Nanobody binding to PqiC

A proline set in a helix, an unusual place for its rigid ring, marks this site on the membrane integrity-associated transporter subunit PqiC from Lichenicoccus roseus. The binder is a 124-residue nanobody. All structures and outcomes here are computed, and none is measured.

Target sequence: MGATRGYREQPARPVGGGVLAAWPGRGSRPQPAAAADGARTVRGRWLLLAALLAGCAPPVPRLYLIAPPAATLPAVQADTVLEVPRLRIPDYLDTRDIQVRDAGSVLSASPTGRWASRLSDQLTDALVADLQPVHPELQVTRSTLGSSRRERLLVDLDILELSRDGNAVAQARWSLERPGRPDLMMQTRLSLRGDNASDAGVLETLRALMAQLAGRIRFPAG

Starting nanobody: QVQLVESGGGLVQAGGSLRLSCAASERTVILYGMGWFRQAPGKEREFVAAISSSGGTTDYADSVKGRFTISRDNNKNTISLQMNSLKPEDTAVYYCAAAYWLGGPLSLSDVEHWGQGTQVTVSS

Folding the sequences together gives this model.
Amino acid sequence: MGATRGYREQPARPVGGGVLAAWPGRGSRPQPAAAADGARTVRGRWLLLAALLAGCAPPVPRLYLIAPPAATLPAVQADTVLEVPRLRIPDYLDTRDIQVRDAGSVLSASPTGRWASRLSDQLTDALVADLQPVHPELQVTRSTLGSSRRERLLVDLDILELSRDGNAVAQARWSLERPGRPDLMMQTRLSLRGDNASDAGVLETLRALMAQLAGRIRFPAG
Amino acid sequence: QVQLVESGGGLVQAGGSLRLSCAASERTVILYGMGWFRQAPGKEREFVAAISSSGGTTDYADSVKGRFTISRDNNKNTISLQMNSLKPEDTAVYYCAAAYWLGGPLSLSDVEHWGQGTQVTVSS
């Protein structure tokens, strides 16, 4: 039974004369000129501690978007909607980390940059942005809202590998679902070389892979 | 079958300027990185300038940096090369090129489509 209910017997702060004299690191005599000396010593050590603490903050990683700025995209004037659901990519890549394959089987995440959202979202936005100006007869969108009849473009990246040595390979499968028509199924292999040793280089490599994919996707009858 | 057609070549005095244009037959060209190469008589085709599909990244051969500017207009499916302070050694046939390009000097082996070329002659 925890019946010991008491006020703490702890005394108020000890009132030791020369409290500053108890501070470590003072090599001179304490007190009057020493109070000035002690104040400098104590103030100097606090300034050094503050400087160390201020200098310990790591840099904030930059956030990257793969799709181009919306202001650079053409206006859309089309009645037919093409829905593009989020791309399926390998699970280990579907993070905000900018990852590149090093020699052998090692993946390395960038210490300086991250995607603004998970990679599958970034790639989907880039693909939509690439498809739209190529197909002005379509309203290309990720949105499921509105429109009574819509076509759907489903895309899987079964393989997506960017090597630090500059090699970039992807294996894509895609299907077009249209009301009242059989599904179209296609696959393609994408490859190119890029500067995969920097965040900006990886960004451009992924943009180029999505552009390559967008150029390979063909729609029957326009 | 993207077709590329260059224009704007001609004869100009040293120190002068020319602007080359390259028009593409298909809208899919906006997905490509684009560039210019040149070939003087008896020499190999060499890289001049490149621009990414978005226009956000450019690169230039050292011999033309500061004098040449590449640009693109994706609404018109065109790229341009503004050539200032021309020198007799700039005399060549200039070729438009399309590739999935990622920065740095564009390699000949990366080019998927070539134009037919336009002659630029710089007189002393």
């Amino acid at each position: 039974m925890g019946a010991t209910r008491g006020y703490r017997e702890q005394p108020a702060r000890p009132v030791g004369g020369g409290v500053l004299a108890a501070w470590p690191g003072r090599g001179s005599r304490p007190q009057p000129a020493a109070a000035a000396d002690g104040a400098r010593t104590v103030r100097g050590r606090w300034l050094l501690l503050a400087a160390l603490l201020a200098g310990c903050a790591p840099p904030v990683p930059r956030l990257y978007l793969i799709a181009p700025p919306a202001a650079t995209l053409p206006a859309v004037q089309a009645d037919t909607v093409l829905e593009v659901p989020r791309l399926r990519i390998p699970d280990y890549l579907d993070t905000r980390d900018i990852q590149v394959r090093d020699a052998g089987s090692v993946l390395s995440a960038s210490p300086t940059g991250r995607w603004a959202s998970r990679l599958s979202d970034q790639l989907t936005d880039a693909l939509v942005a690439d498809l739209q100006p190529v197909h002005p007869e379509l309203q290309v969108t990720r949105s499921t809202l509105g429109s009574s009849r819509r076509e759907r473009l489903l895309v899987d990246l079964d393989i997506l590998e960017l090597s630090r040595d500059g090699n970039a390979v992807a294996q894509a499968r895609w299907s077009l679902e249209r009301p009242g028509r059989p599904d179209l199924m296609m696959q393609t292999r994408l490859s190119l070389r890029g500067d995969n040793a920097s965040d900006a280089g990886v960004l451009e490599t992924l943009r180029a892979l999505m552009a390559q994919l967008a150029g390979r996707i063909r729609f029957p009858a326009g | 079958q993207v077709q590329l057609v260059e224009s704007g070549g001609g004869l100009v005095q040293a120190g002068g300027s020319l602007r080359l244009s390259c028009a593409a037959s298909e809208r899919t060209v906006i997905l490509y990185g684009m560039g210019w190469f040149r070939q003087a008589p008896g020499k190999e085709r060499e890289f001049v300038a490149a621009i990414s599909s978005s226009g956000g990244t450019t690169d230039y051969a050292d011999s033309v940096k500061g004098r040449f500017t590449i640009s693109r207009d994706n609404n018109k499916n065109t790229i341009s090369l503004q050539m200032n302070s021309l020198k007799p050694e700039d005399t060549a046939v200039y070729y438009c090129a399309a590739a999935y390009w990622l920065g740095g000097p564009l390699s000949l082996s990366d080019v998927e489509h070539w134009g037919q070329g336009t002659q630029v002659t710089v007189s002393s």

Numbering is sequential along each chain and follows no antibody scheme. At the start, the nanobody's CDR1 loop lies against the target around P133, and its CDR3 loop meets the target helix bearing A208, A211 and Q212. Each candidate is made by editing the current lead, initially the starting nanobody, and is compared with it.

What does I30S/S109R, in CDR1 and CDR3, do to binding? It is predicted to be deleterious and is dropped. Binder I30 rests against target P133 and V134, while binder S109 has no lasting contact. The candidate has no reliable pose, but a small, polar serine would plausibly cover that nonpolar patch poorly. The arginine may also contribute.

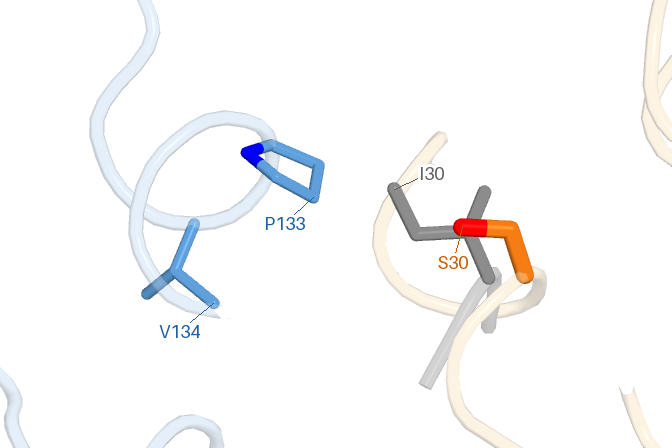
I30S beside target P133 and V134, with the old side chain in gray, the new one in orange and target residues in blue. These views use one predicted model apiece and draw its polar contacts as dashes; a bond that most other predictions lack is treated as absent in the text.

How does R27T/E112A, in the same two loops, fare? This pair is expected to hurt, so the starting nanobody stays. Binder R27 hydrogen bonds to the backbone of target P133 and lies against P133 and P136, whereas binder E112 only grazes target Q212. Threonine probably lacks the reach to replace arginine, though the edits are not separated and the new pose is uncertain.

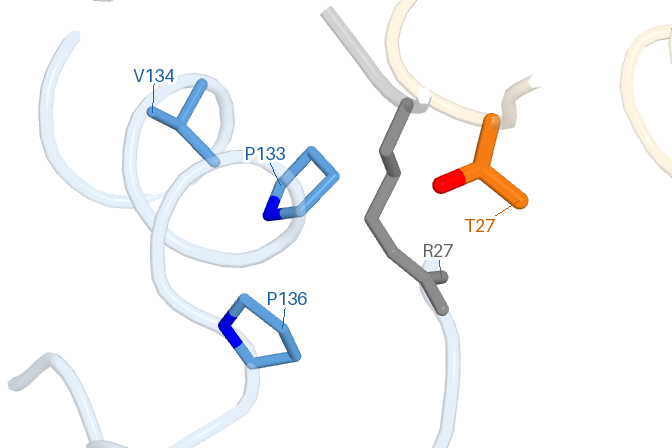
R27T with target P133, V134 and P136.

What follows from G104R/L108Q in CDR3? The candidate is predicted to bind better and becomes the current lead. Neither old residue has a steady target contact, nor does the new Q108. Binder R104 comes close to target R193, a meeting of like charges that does not explain the gain. The pose also shifts, and in this design binder E112 forms a salt bridge with target R216, so the benefit may be indirect.

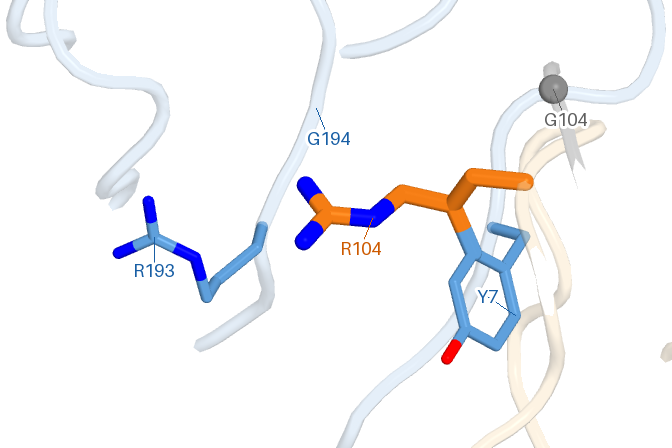
G104R with target Y7, R193 and G194.

Does R104F/D110Q, also in CDR3, help or hurt? It is predicted to impair binding and is set aside. Binder F104 lies against target D195, and binder position 110 makes no firm contact before or after. As the pose moves, binder R27 loses its packing against target V134. Removing the like-charge pairing is therefore not enough here, perhaps because a nonpolar ring is a poor partner for aspartate.

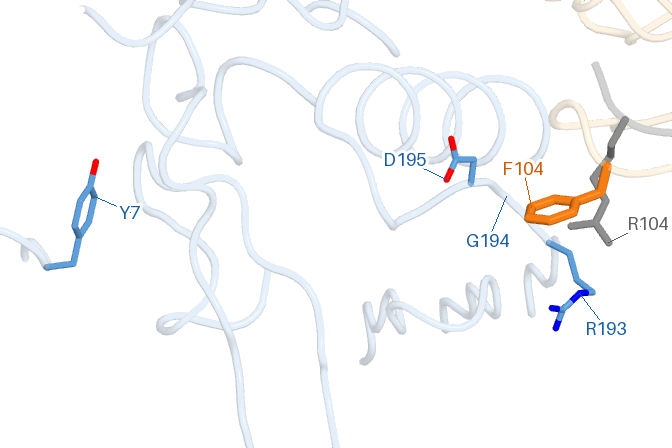
R104F with target Y7, R193, G194 and D195.

What about the single CDR3 edit L106S? It is predicted to be deleterious and is not kept. Neither leucine nor serine steadily touches the target, yet the pose changes and binder W101 gains contact with target L192. These contacts leave the loss unexplained, though leucine may help support the loop's shape.

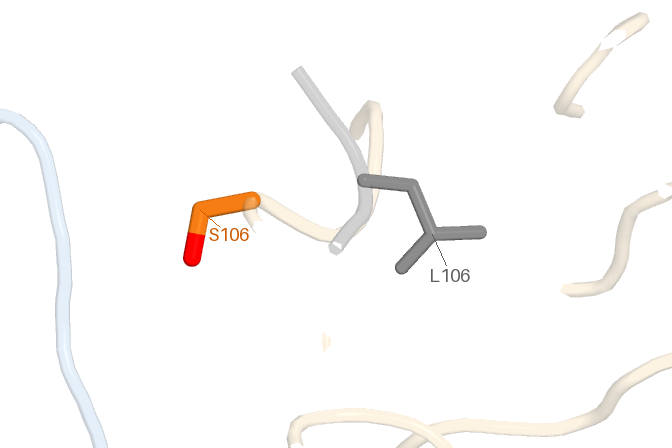
L106S, with the old binder laid onto the new pose.

How does G103A/E112Y in CDR3 compare? It is predicted to bind worse, and the current lead stands. The salt bridge from binder E112 to target R216 gives way, in a shifted pose, to a tyrosine that only brushes target S191, L192 and Q212. Losing the charge pair is a plausible cause. Binder position 103 has no steady contact either way, but alanine could restrict the backbone.

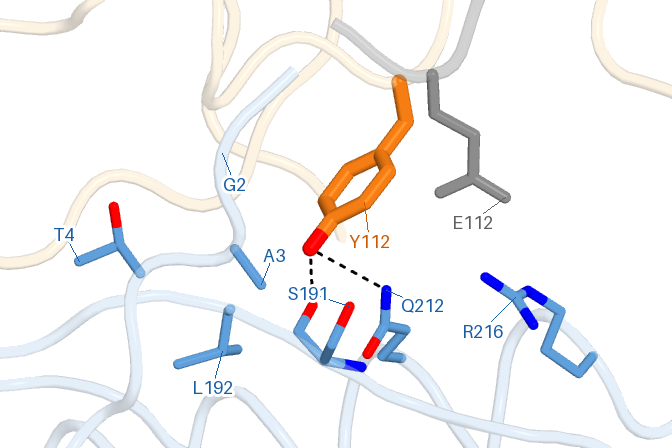
E112Y with target residues including S191, L192, Q212 and R216.

What is the effect of L106V/D110T in CDR3? The pair is expected to hurt and is discarded. Neither original residue holds on to the target, and the candidate cannot be placed reliably, so contacts offer no explanation. Both new side chains branch close to the backbone, which might alter how the loop bends.

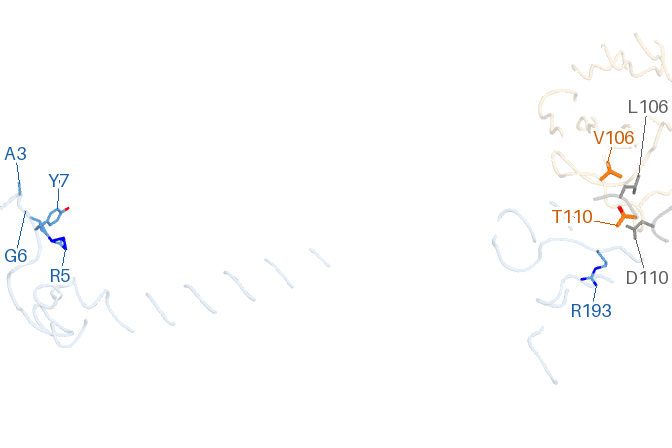
L106V and D110T with target A3, R5, G6, Y7 and R193.

What happens when D110Y/E112Y puts two tyrosines into CDR3? The candidate is predicted to bind far worse and is dropped. Binder D110 has no regular partner on the target, but binder E112 pairs with target R216, and tyrosine cannot supply that charge. No dependable pose emerges. Two bulky rings in place of two acids may also disturb the loop.

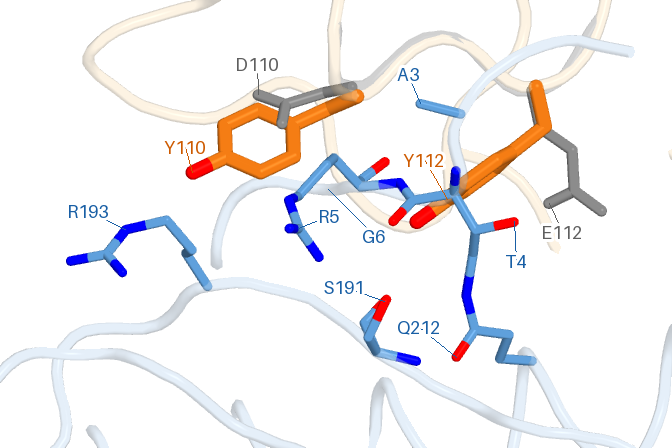
D110Y/E112Y laid onto the earlier design's pose, with target residues including S191, R193 and Q212.

How does the CDR3 edit L102F do alone? It is predicted to impair binding, leaving the current lead unchanged. Binder L102 skims target L192, R193 and G194, along with E204, T205 and A208 of the target helix. Phenylalanine might seem able to firm up those light contacts, but the candidate has no convincing pose. The larger, rigid ring may not fit between strand and helix.

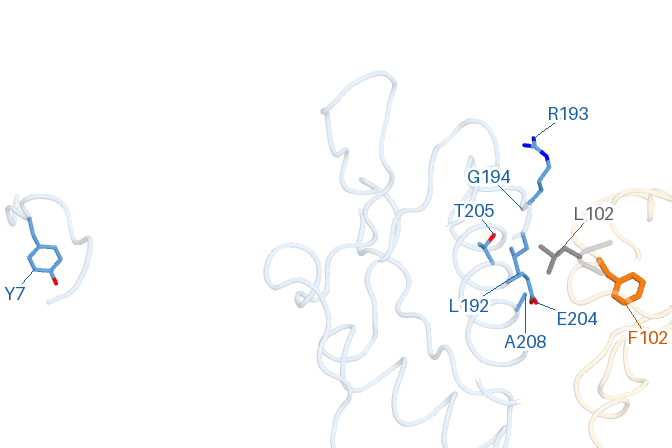
L102F with target Y7, L192, R193, G194, E204, T205 and A208.

What does G103S/V111I in CDR3 bring? It is predicted to be deleterious and goes no further. Neither original residue is in steady contact with the target, and the new placement is uncertain. Both candidates so far that replace binder G103 fare worse, which hints that glycine's flexibility matters, but each carries a second edit.

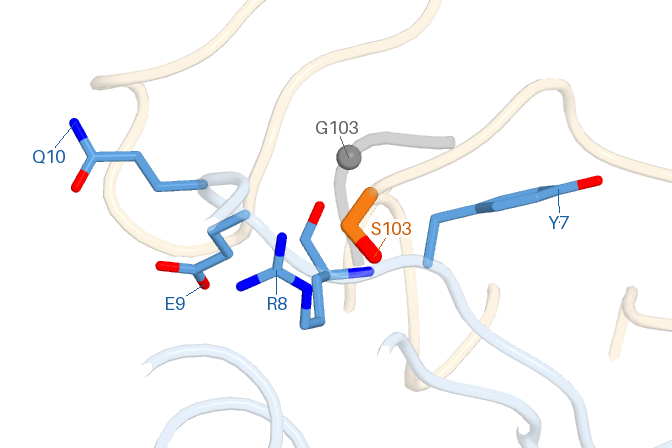
G103S laid onto the earlier design's pose, with target Y7, R8, E9 and Q10.

Where does Y100S/E112T, again in CDR3, leave binding? It is expected to hurt severely and is not adopted. Binder Y100 covers target L192, A211 and Q212, spanning strand and helix, while binder E112 pairs with target R216. Serine lacks the ring's broad surface and threonine lacks the charge. Either loss could explain why the candidate has no reliable pose.

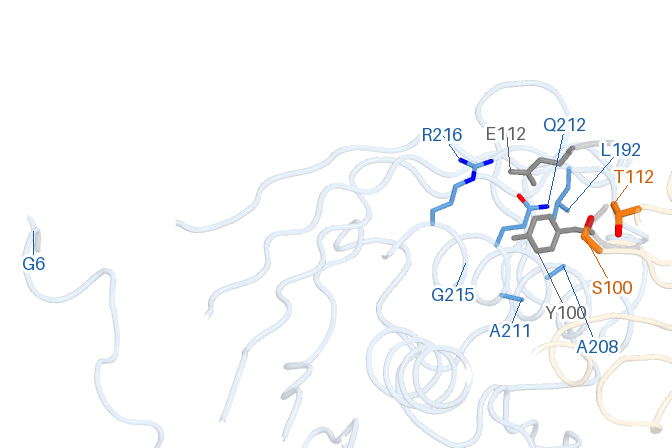
Y100S/E112T with target residues including L192, A211, Q212 and R216.

How does L31F/D110S, in CDR1 and CDR3, turn out? It is predicted to bind far worse, so the current lead remains. Binder L31 nestles among target D130, V134 and A214, where two helices meet, and binder D110 has no steady contact. The new pose is unresolved, but phenylalanine may be too bulky for that space. The serine could matter too, since every candidate so far that replaces binder D110 does worse.

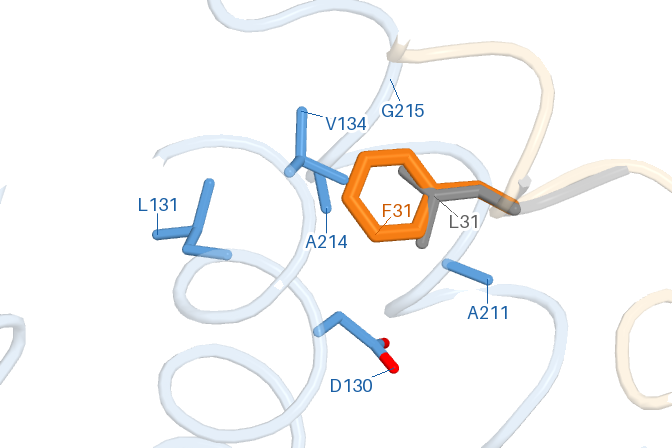
L31F laid onto the earlier design's pose, with target D130, L131, V134, A211, A214 and G215.

What does S52P do in CDR2? It is predicted to be beneficial and is carried into the current lead. Neither serine nor proline makes a lasting target contact. The pose shifts and binder E112 loses its salt bridge with target R216, so that bridge is not essential in every pose. Contacts do not account for the gain, but proline may hold CDR2 in a favorable shape.

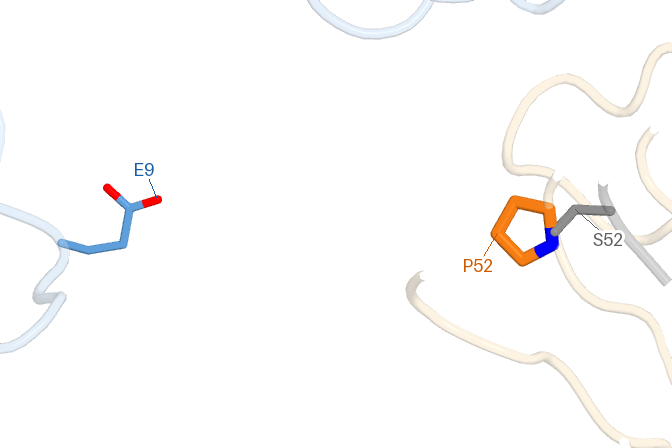
S52P with target E9.

What comes of L31G in CDR1? It is predicted to impair binding greatly and is rejected. Glycine removes the side chain that sits against target D130, V134 and A214, and no trustworthy pose remains. This single edit isolates the importance of binder L31. Together with the earlier phenylalanine candidate, it suggests a space suited to a medium-sized aliphatic side chain.

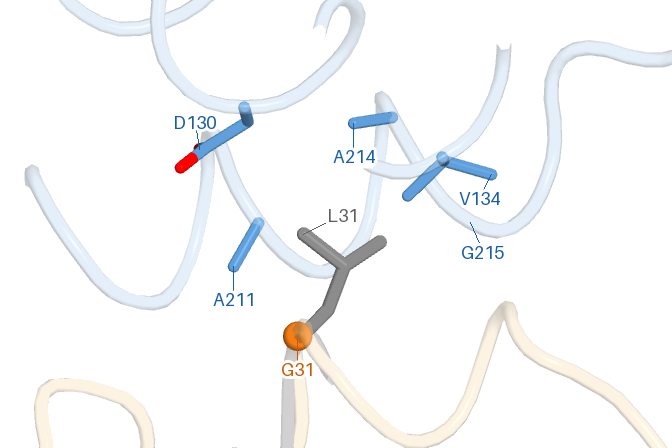
L31G laid onto the earlier design's pose, with target D130, V134, A211, A214 and G215.

How does Y32F/V111I, in CDR1 and CDR3, perform? It is predicted to bind far better and becomes the current lead. One edit removes a hydroxyl next to binder L31, and the other adds a carbon. The pose moves, but neither position steadily touches the target before or after, so better packing within the nanobody is only a possible explanation. V111I also appears in a losing pair, but on a different background, so neither edit can take sole credit.

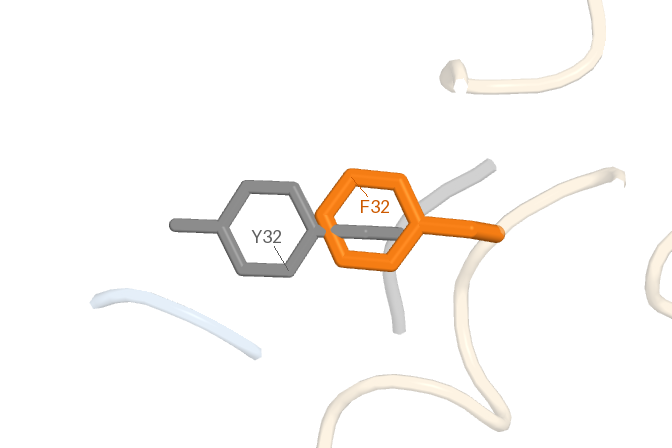
Y32F, with no target residue close enough to be drawn.

What is the result of D59R/L102F, in CDR2 and CDR3? It is predicted to be strongly deleterious and is dropped. Binder position 59 has no steady contact in either form, and F102 fails to keep leucine's light touch on target R193, G194, E204, T205 and A208. In the shifted pose, binder W101 meets target E204, but binder Y100 loses target L192 and binder R104 loses a hydrogen bond to the backbone of target R193. Since L102F is unfavorable alone, the ring may be displacing CDR3, with D59R possibly adding to the cost.

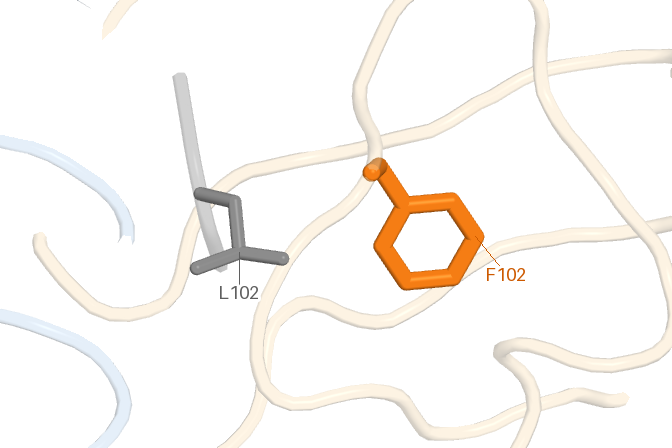
L102F, with the old binder laid onto the new pose.

The best design overall carries Y32F/S52P/G104R/L108Q/V111I. It is predicted to bind far better than the start, and its interface is modelled with confidence.

Final nanobody: QVQLVESGGGLVQAGGSLRLSCAASERTVILFGMGWFRQAPGKEREFVAAIPSSGGTTDYADSVKGRFTISRDNNKNTISLQMNSLKPEDTAVYYCAAAYWLGRPLSQSDIEHWGQGTQVTVSS

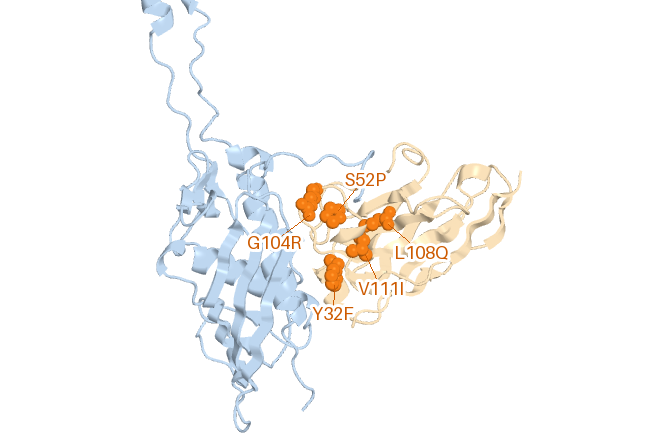
The whole final complex, with the target in pale blue, the binder in pale orange and side chains that differ from the start as orange spheres.

The predictions favor a binder that holds two neighboring patches of PqiC. In CDR1, binder L31 supplies a medium-sized aliphatic side chain against target D130, V134, A211 and A214, and the nonpolar binder I30 covers target P133. The long binder R27 hydrogen bonds to that proline's backbone while lying on target V134 and P136. In CDR3, the aromatic binder Y100 spans target L192, A211 and Q212, and binder R104 hydrogen bonds to the backbone of target R193. Binder E26 adds a salt bridge with target R218 and binder S54 touches target P68, though no edit tests either.

Away from direct contact, the predictions favor binder P52 and the F32/I111 pair, possibly for loop shape. They argue against glycine at binder position 31 and phenylalanine at 102. Less firmly, because the evidence comes from paired edits, they also disfavor a ring at binder position 31, small polar side chains at 27, 30 or 100, and replacement of G103, D110 or E112. Even binder L106, which has no steady target contact, is predicted to be better left as leucine.